# Designing a minibinder for a collagen XIV-like domain

The edges of beta strands pose a double chemical problem: their backbones offer hydrogen bonds that demand precise alignment, while the oily side chains between them need a matching shape. This site, on a domain of a collagen alpha-1(XIV) chain-like protein from birds (Neognathae), has both features, with charged residues nearby.

Target: MPATGRVMGYRVHLHPLLPSGQPVSEDQQQIVVDGDKSTVLVTDLKPNTKYIFTVRAVYADALGESAAVKGKTTPVPPVTNFRVIEEGLFSLKVAWTPPLGKLEGYKIYIPRANRPGMMYEQVLRGDVSSHVLDNLQEDREYNISIYAVYPQGPSQRVAAVGRTCPS

Starting 88-residue minibinder: MKFAIPIKRLASKDEEFLYGIPYQDKNGNPAMLAVAIKDGKPILYRMTNVGDKIYEKEEEVDPSIVESEEIIEKFLEKYLEKIEKEEQ

In silico complex, binder last:
Amino acid sequence: MPATGRVMGYRVHLHPLLPSGQPVSEDQQQIVVDGDKSTVLVTDLKPNTKYIFTVRAVYADALGESAAVKGKTTPVPPVTNFRVIEEGLFSLKVAWTPPLGKLEGYKIYIPRANRPGMMYEQVLRGDVSSHVLDNLQEDREYNISIYAVYPQGPSQRVAAVGRTCPS
Amino acid sequence: MKFAIPIKRLASKDEEFLYGIPYQDKNGNPAMLAVAIKDGKPILYRMTNVGDKIYEKEEEVDPSIVESEEIIEKFLEKYLEKIEKEEQ
Repeated sequence: MPATGRVMGYRVHLHPLLPSGQPVSEDQQQIVVDGDKSTVLVTDLKPNTKYIFTVRAVYADALGESAAVKGKTTPVPPVTNFRVIEEGLFSLKVAWTPPLGKLEGYKIYIPRANRPGMMYEQVLRGDVSSHVLDNLQEDREYNISIYAVYPQGPSQRVAAVGRTCPS
Repeated sequence: MKFAIPIKRLASKDEEFLYGIPYQDKNGNPAMLAVAIKDGKPILYRMTNVGDKIYEKEEEVDPSIVESEEIIEKFLEKYLEKIEKEEQ
């Protein structure tokens, strides 16, 4: 039964959704807003992520019916032109074009040769645009990926393939 | 990054919101593109929050756009690209 009268407040609930459409309960947020507000500002949403937003009006003696809508936040910019620019015997040098914007840094991922499914992670400062990956095995292909890290979350990963030289 | 959620309109029964893309405009103002059904008609809303004021544009869209969530999402993403080009 819809309530009538003056809205005293709003209860807002938001859940990120998995690609399957299932909500992620540990990342949910609940916000209580005064009734004279028509919008609420939400911070700390993940980029490029689907959410469900649920709102109920609060009246003096009743709660309104729940209303929900799905939506998707925009992505943050990834690096571009990520590539291997030098191939050494035990090293690979990668370079990229930094994205515009204020980022915290980068993360580079390199597969581990002896551990299938395992990746080395290297954290880089935001003021660099190239990096040397050393301590690699000779004559070996590596699928290397990078993403930019912003305060609101990471960009999509970008990948490049390089091969160390034979001896 | 700040996103604005139109809580009053979501809580009302005057229209049914189907899907939205919260974003920020080039000046950092929280904004949203959304599709809703109002009086049986699909409406695209472009809402921008500047300080305490909400600026809104609306246009009626083809009913085929609201046939699925995926179609609405793709339509809104394309529309957002159009807006971003206009603001250059």

All structures and binding effects here are computed, and none has been checked by experiment. Each variant is made from, and compared with, the best design so far, and only improvements carry forward.

## F3H and K8F

What do histidine in the binder's first strand and phenylalanine in its first helix do? Together they are predicted to destabilize the complex greatly. Originally, Phe3 rests against target Leu45 and Thr73, and Lys8 against target Tyr10 and Ser38. The variant cannot be placed reliably, so contacts cannot apportion blame.

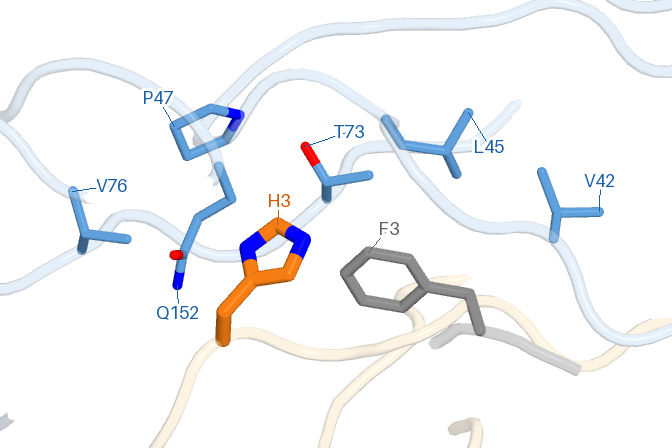
F3H overlaid on the earlier pose near target Leu45 and Thr73, with the old side chain gray, the new orange and target residues blue. Throughout, dashed lines are the polar contacts of just the one model drawn; the description keeps to bonds found in a majority of the models.

## G20L

What if the second strand's glycine becomes leucine? This is predicted to stabilize the complex. Leu20 keeps the backbone hydrogen bonds to target Lys70 and Lys72 and reaches target Phe53 and Val69, probably burying hydrophobic surface that glycine cannot cover. G20L carries forward.

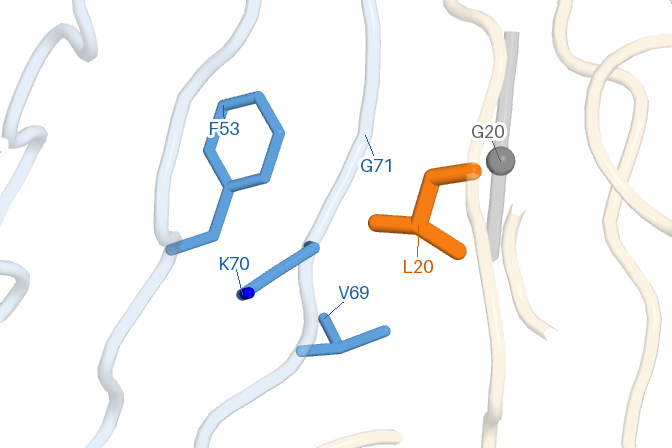
G20L beside target Phe53 and Val69.

## K8A

How does alanine fare at binder position 8? Predicted stability is about the same. Ala8 loses lysine's contact with target Tyr10 but keeps the backbone hydrogen bond to Ser38, suggesting that the long side chain adds little.

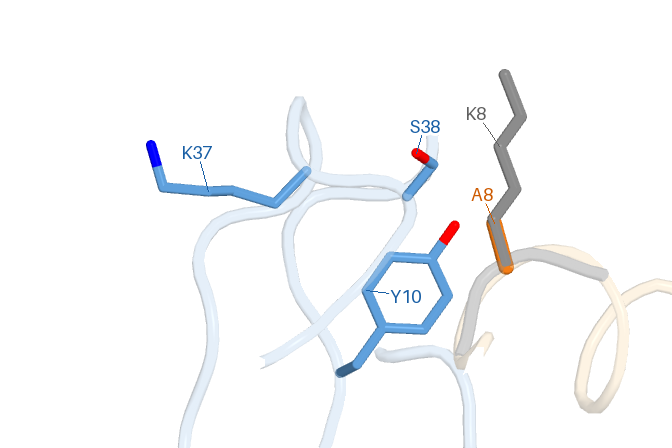
K8A beside target Tyr10 and Ser38.

## L10M

What about methionine for the first helix's leucine? The substitution is predicted to be neutral. Met10 adds target Phe53 to leucine's partners, Val55 and Val69, while binder Lys13 loses target Ala67. Either hydrophobic side chain seems adequate.

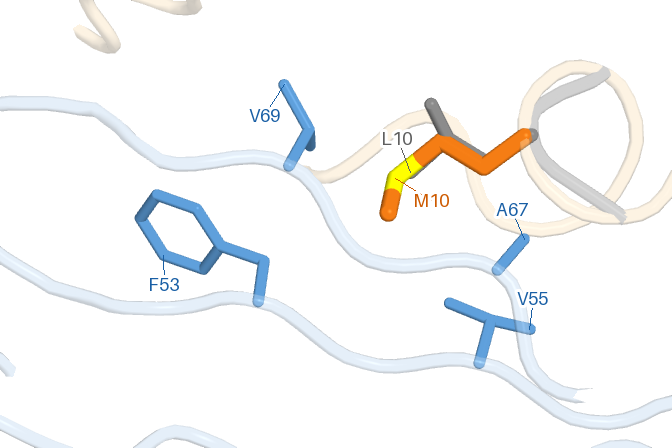
L10M among target Phe53, Val55 and Val69.

## I5W and L20S

What happens with tryptophan in the first strand and serine in the second? The pair is predicted to destabilize the complex. Trp5 trades packing against target Val40 for Val42 and Leu45. Ser20 preserves the backbone bonds but gives up target Phe53 and Val69. That lost hydrophobic cover is a plausible cause, though tryptophan may contribute.

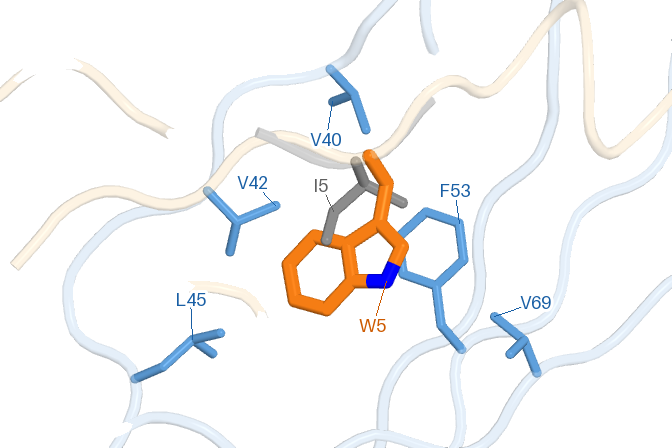
I5W among target Val40, Val42, Leu45 and Phe53.

## I7V and F17L

What comes of shrinking two hydrophobic side chains? The modelled complex is about as stable as before. In the first helix, Val7 loses target Val33 and Val55 but retains Tyr10, Val12 and Ser38 through Val40. In the second strand, Leu17 meets target Val69 as phenylalanine does.

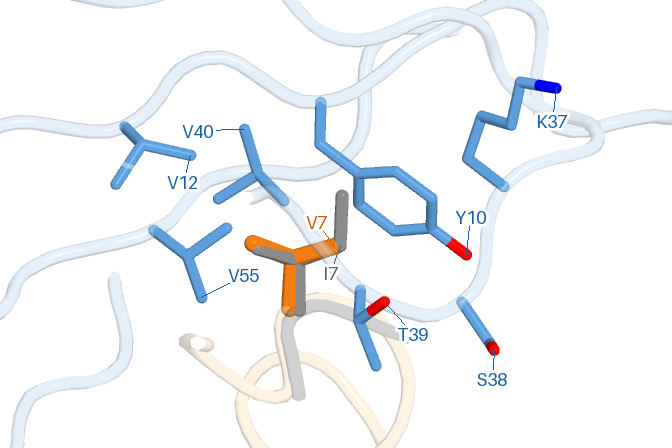
I7V near target Tyr10, Val12 and Val40.

## E73Q and L80R

How does changing the third helix's charges play out? Little change in stability is predicted. Uncharged Gln73 forfeits the salt bridges to target Lys50 and Lys72, while Arg80 hydrogen bonds to target Thr74, which leucine only grazes. These effects may cancel, or each may be small.

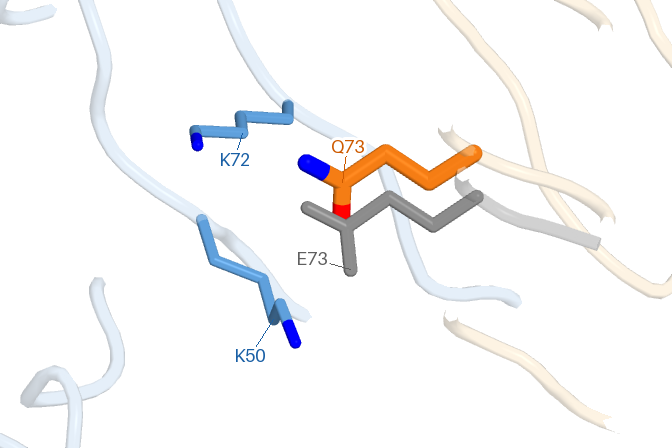
E73Q beside target Lys50 and Lys72.

## I7F and L20G

What follows from phenylalanine at binder position 7 and glycine at 20? They are predicted to destabilize the complex severely. Of isoleucine's broad patch, Phe7 retains only target Val12 and Val40, and binder residues 7 and 8 lose their backbone bonds to target Ser38. Gly20 also surrenders target Phe53 and Val69, so both substitutions may contribute.

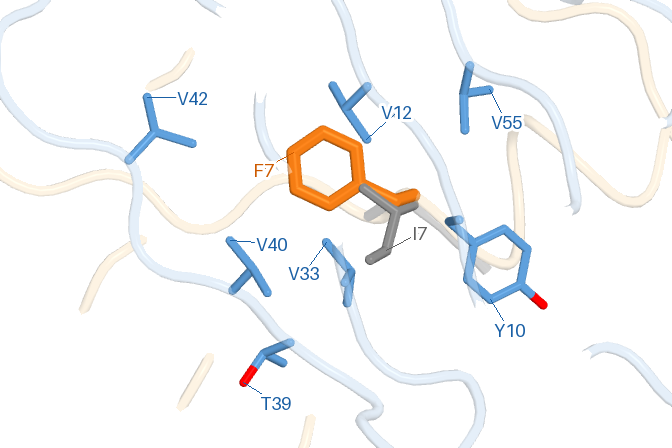
I7F near target Tyr10, Val12 and Val40.

## F3M

How does methionine compare with the binder's Phe3? Predicted stability hardly moves. Met3 keeps the backbone bond to target Val42 and exchanges Leu45 and Thr73 for Phe53. Binder Met1 gains backbone bonds to target Asp44 and Leu45, perhaps offsetting losses such as binder Leu20's contact with Phe53.

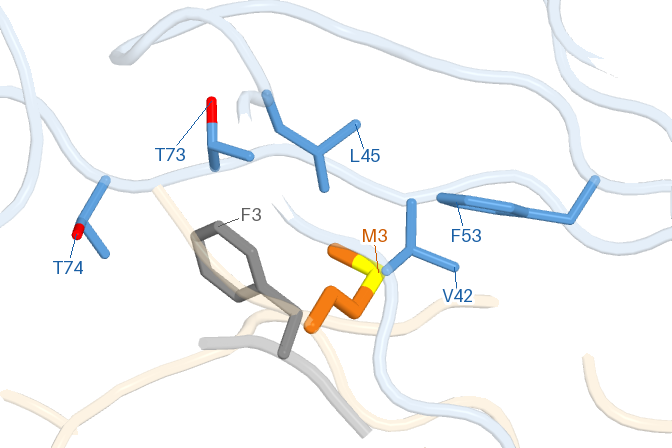
F3M near target Val42, Leu45 and Phe53.

## K2R

What does arginine do in the binder's opening loop? It has no clear effect on predicted stability. Arg2 lies against target Thr43 just as lysine does, and carries the same charge.

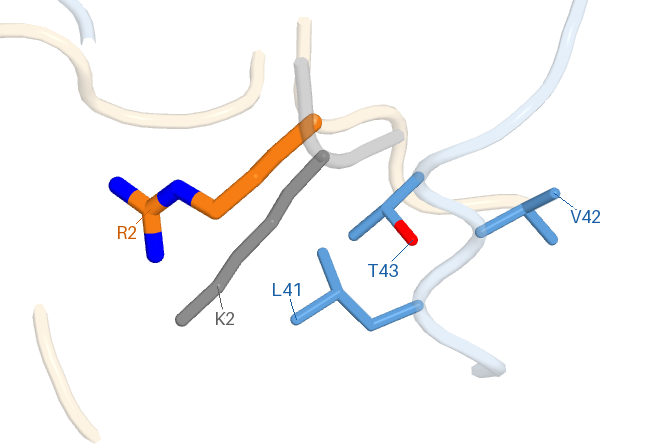
K2R beside target Thr43.

## I5M and Y19F

What if the first strand takes methionine and the second phenylalanine? The predicted effect is neutral. Flexible Met5 keeps target Phe53 and shifts its packing from Val40 to Val12 and Leu14. Phe19 covers target Lys70, Gly71 and Lys72 like tyrosine, suggesting that the hydroxyl is dispensable.

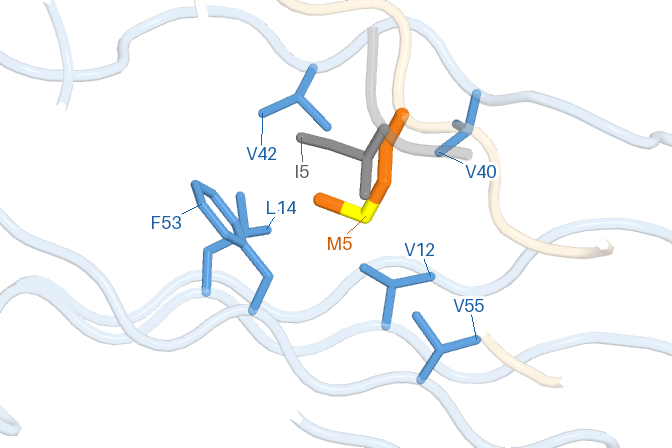
I5M among target Val12, Leu14 and Phe53.

## I7Y and E73Q

How do tyrosine at binder position 7 and glutamine at 73 combine? They leave predicted stability roughly unchanged. Tyr7 keeps isoleucine's packing partners and hydrogen bonds to the backbone of target Lys37. That may compensate for the lost backbone bonds to target Ser38 and for Gln73's missing salt bridges.

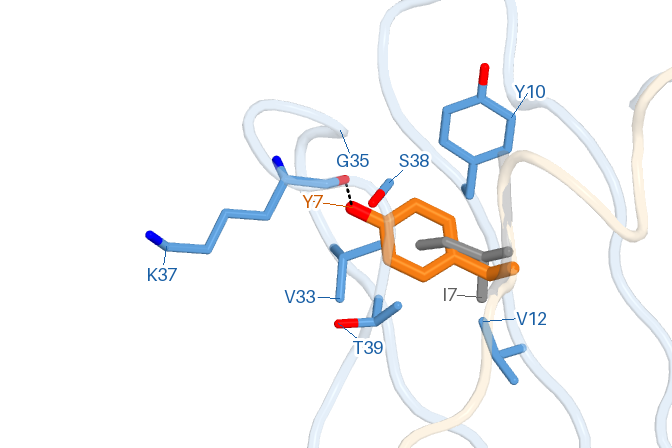
I7Y near target Tyr10, Lys37 and Ser38.

## L10Y and A11W

What do neighboring aromatic rings do in the first helix? They are predicted to destabilize the complex. Binder Tyr10 keeps leucine's partners and adds hydrogen bonds to the target backbone from Ala67 to Val69. Trp11 extends beyond alanine's partner, target Tyr10, to Val55, Arg56 and Ala57. These gains do not explain the result, although binder Ile7 losing target Val12 hints at a disturbed fit.

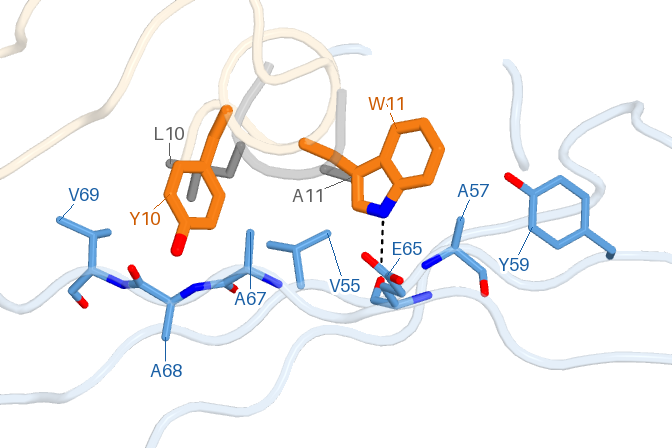
L10Y and A11W near target Val55, Ala57, Ala67 and Val69.

## F3S and I21L

What about serine in the first strand with leucine in the second? This pair is predicted to stabilize the complex. Ser3 keeps the backbone bond to target Val42 but releases Leu45 and Thr73. Binder Met1 takes over that surface and bonds to Leu45's backbone. Leu21 settles against target Thr74, which isoleucine only brushes. Either change could supply the gain, and both carry forward alongside G20L.

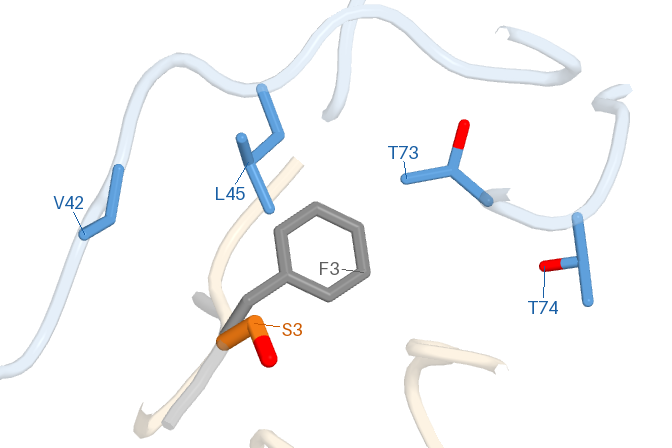
F3S near target Val42, Leu45 and Thr73.

## I7F

What does phenylalanine at binder position 7 do alone? It is predicted to destabilize the complex. Phe7 retains isoleucine's contacts and adds target Lys37, so the contacts offer no explanation. Nor does size alone, since tyrosine is tolerated in an earlier paired variant.

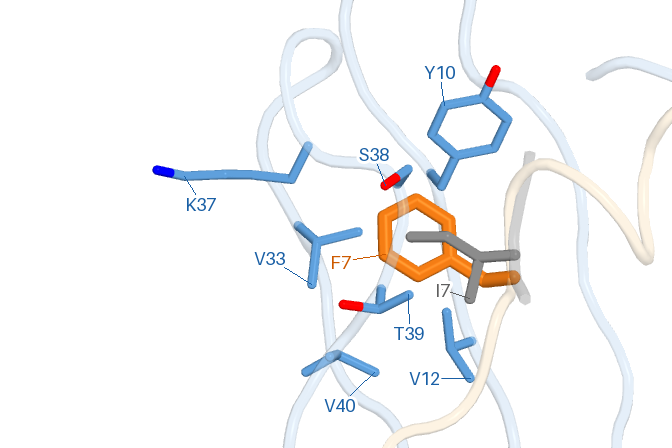
I7F among target Tyr10, Val33, Lys37 and Val40.

## S3F and Y19G

What if binder position 3 returns to phenylalanine while 19 becomes glycine? The combination is predicted to destabilize the complex. Phe3 reclaims target Leu45, and binder Met1 loses its hold there. Gly19 largely abandons tyrosine's packing along target Lys70 to Lys72 and may loosen its own strand. The two effects cannot be separated here.

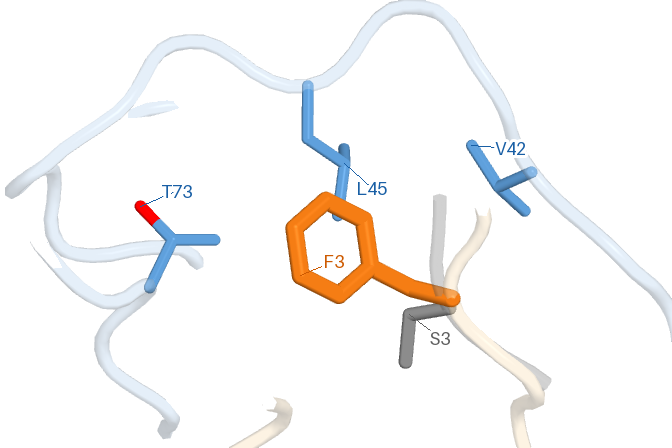
S3F near target Val42, Leu45 and Thr73.

## E73A

How does alanine compare with the third helix's Glu73? The two give similar predicted stability. Ala73 has no lasting target contact, and the salt bridges from binder positions 73 and 77 to target Lys72 disappear. They may be worth little because water competes for the charges.

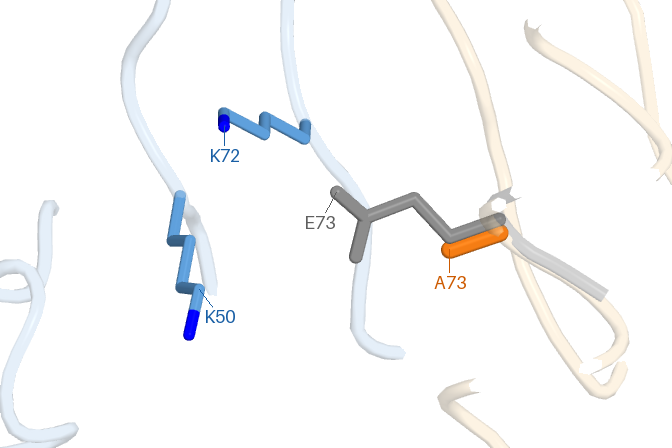
E73A near target Lys50 and Lys72.

## L21M

What does methionine do at binder position 21? Computed stability stays about level. Met21 sits against target Thr74 as leucine does, apparently filling the same role.

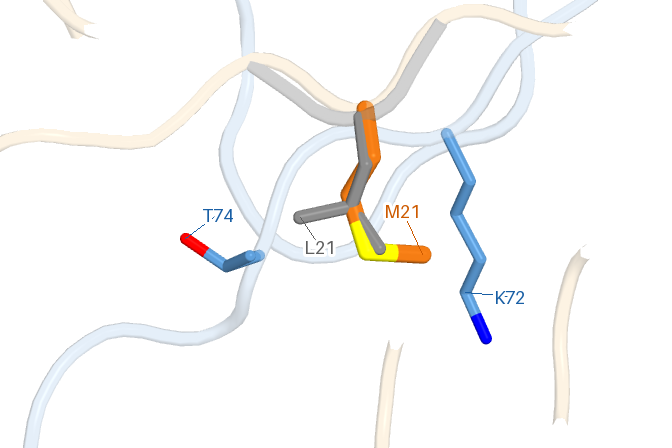
L21M beside target Lys72 and Thr74.

## What this target wants

The best design overall carries F3S, G20L and I21L. Together they are predicted to stabilize the complex greatly relative to the start, with a confidently modelled interface.

Final sequence: MKSAIPIKRLASKDEEFLYLLPYQDKNGNPAMLAVAIKDGKPILYRMTNVGDKIYEKEEEVDPSIVESEEIIEKFLEKYLEKIEKEEQ

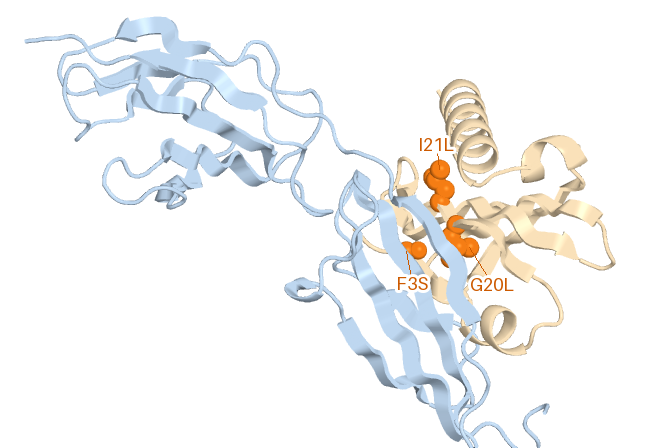
The final complex, with the target pale blue, the binder pale orange and the side chains changed by F3S, G20L and I21L as orange spheres.

The predictions favor a binder that pairs its backbone with two stretches of the target and fills the space between with hydrophobic side chains. Binder residues 1, 3, 5, 7 and 8 bond along target Ser38 to Leu45, while binder residues 20 and 22 bond along target Lys70 to Thr74.

The clearest preference is for leucine at binder position 20, covering target Phe53 and Val69. Medium-sized hydrophobic side chains suit binder positions 5, 7, 10 and 21, and an aromatic ring suits 19. Serine at 3 is favored together with Leu21, possibly because it leaves room for Met1. The binder's Lys8 side chain and Glu73 charge appear optional.

The predictions argue against phenylalanine at binder position 7 and glycine at 20. They also disfavor the pairs F3H with K8F, I5W with L20S, L10Y with A11W, and S3F with Y19G. A larger side chain can touch more of this target and still lower predicted stability.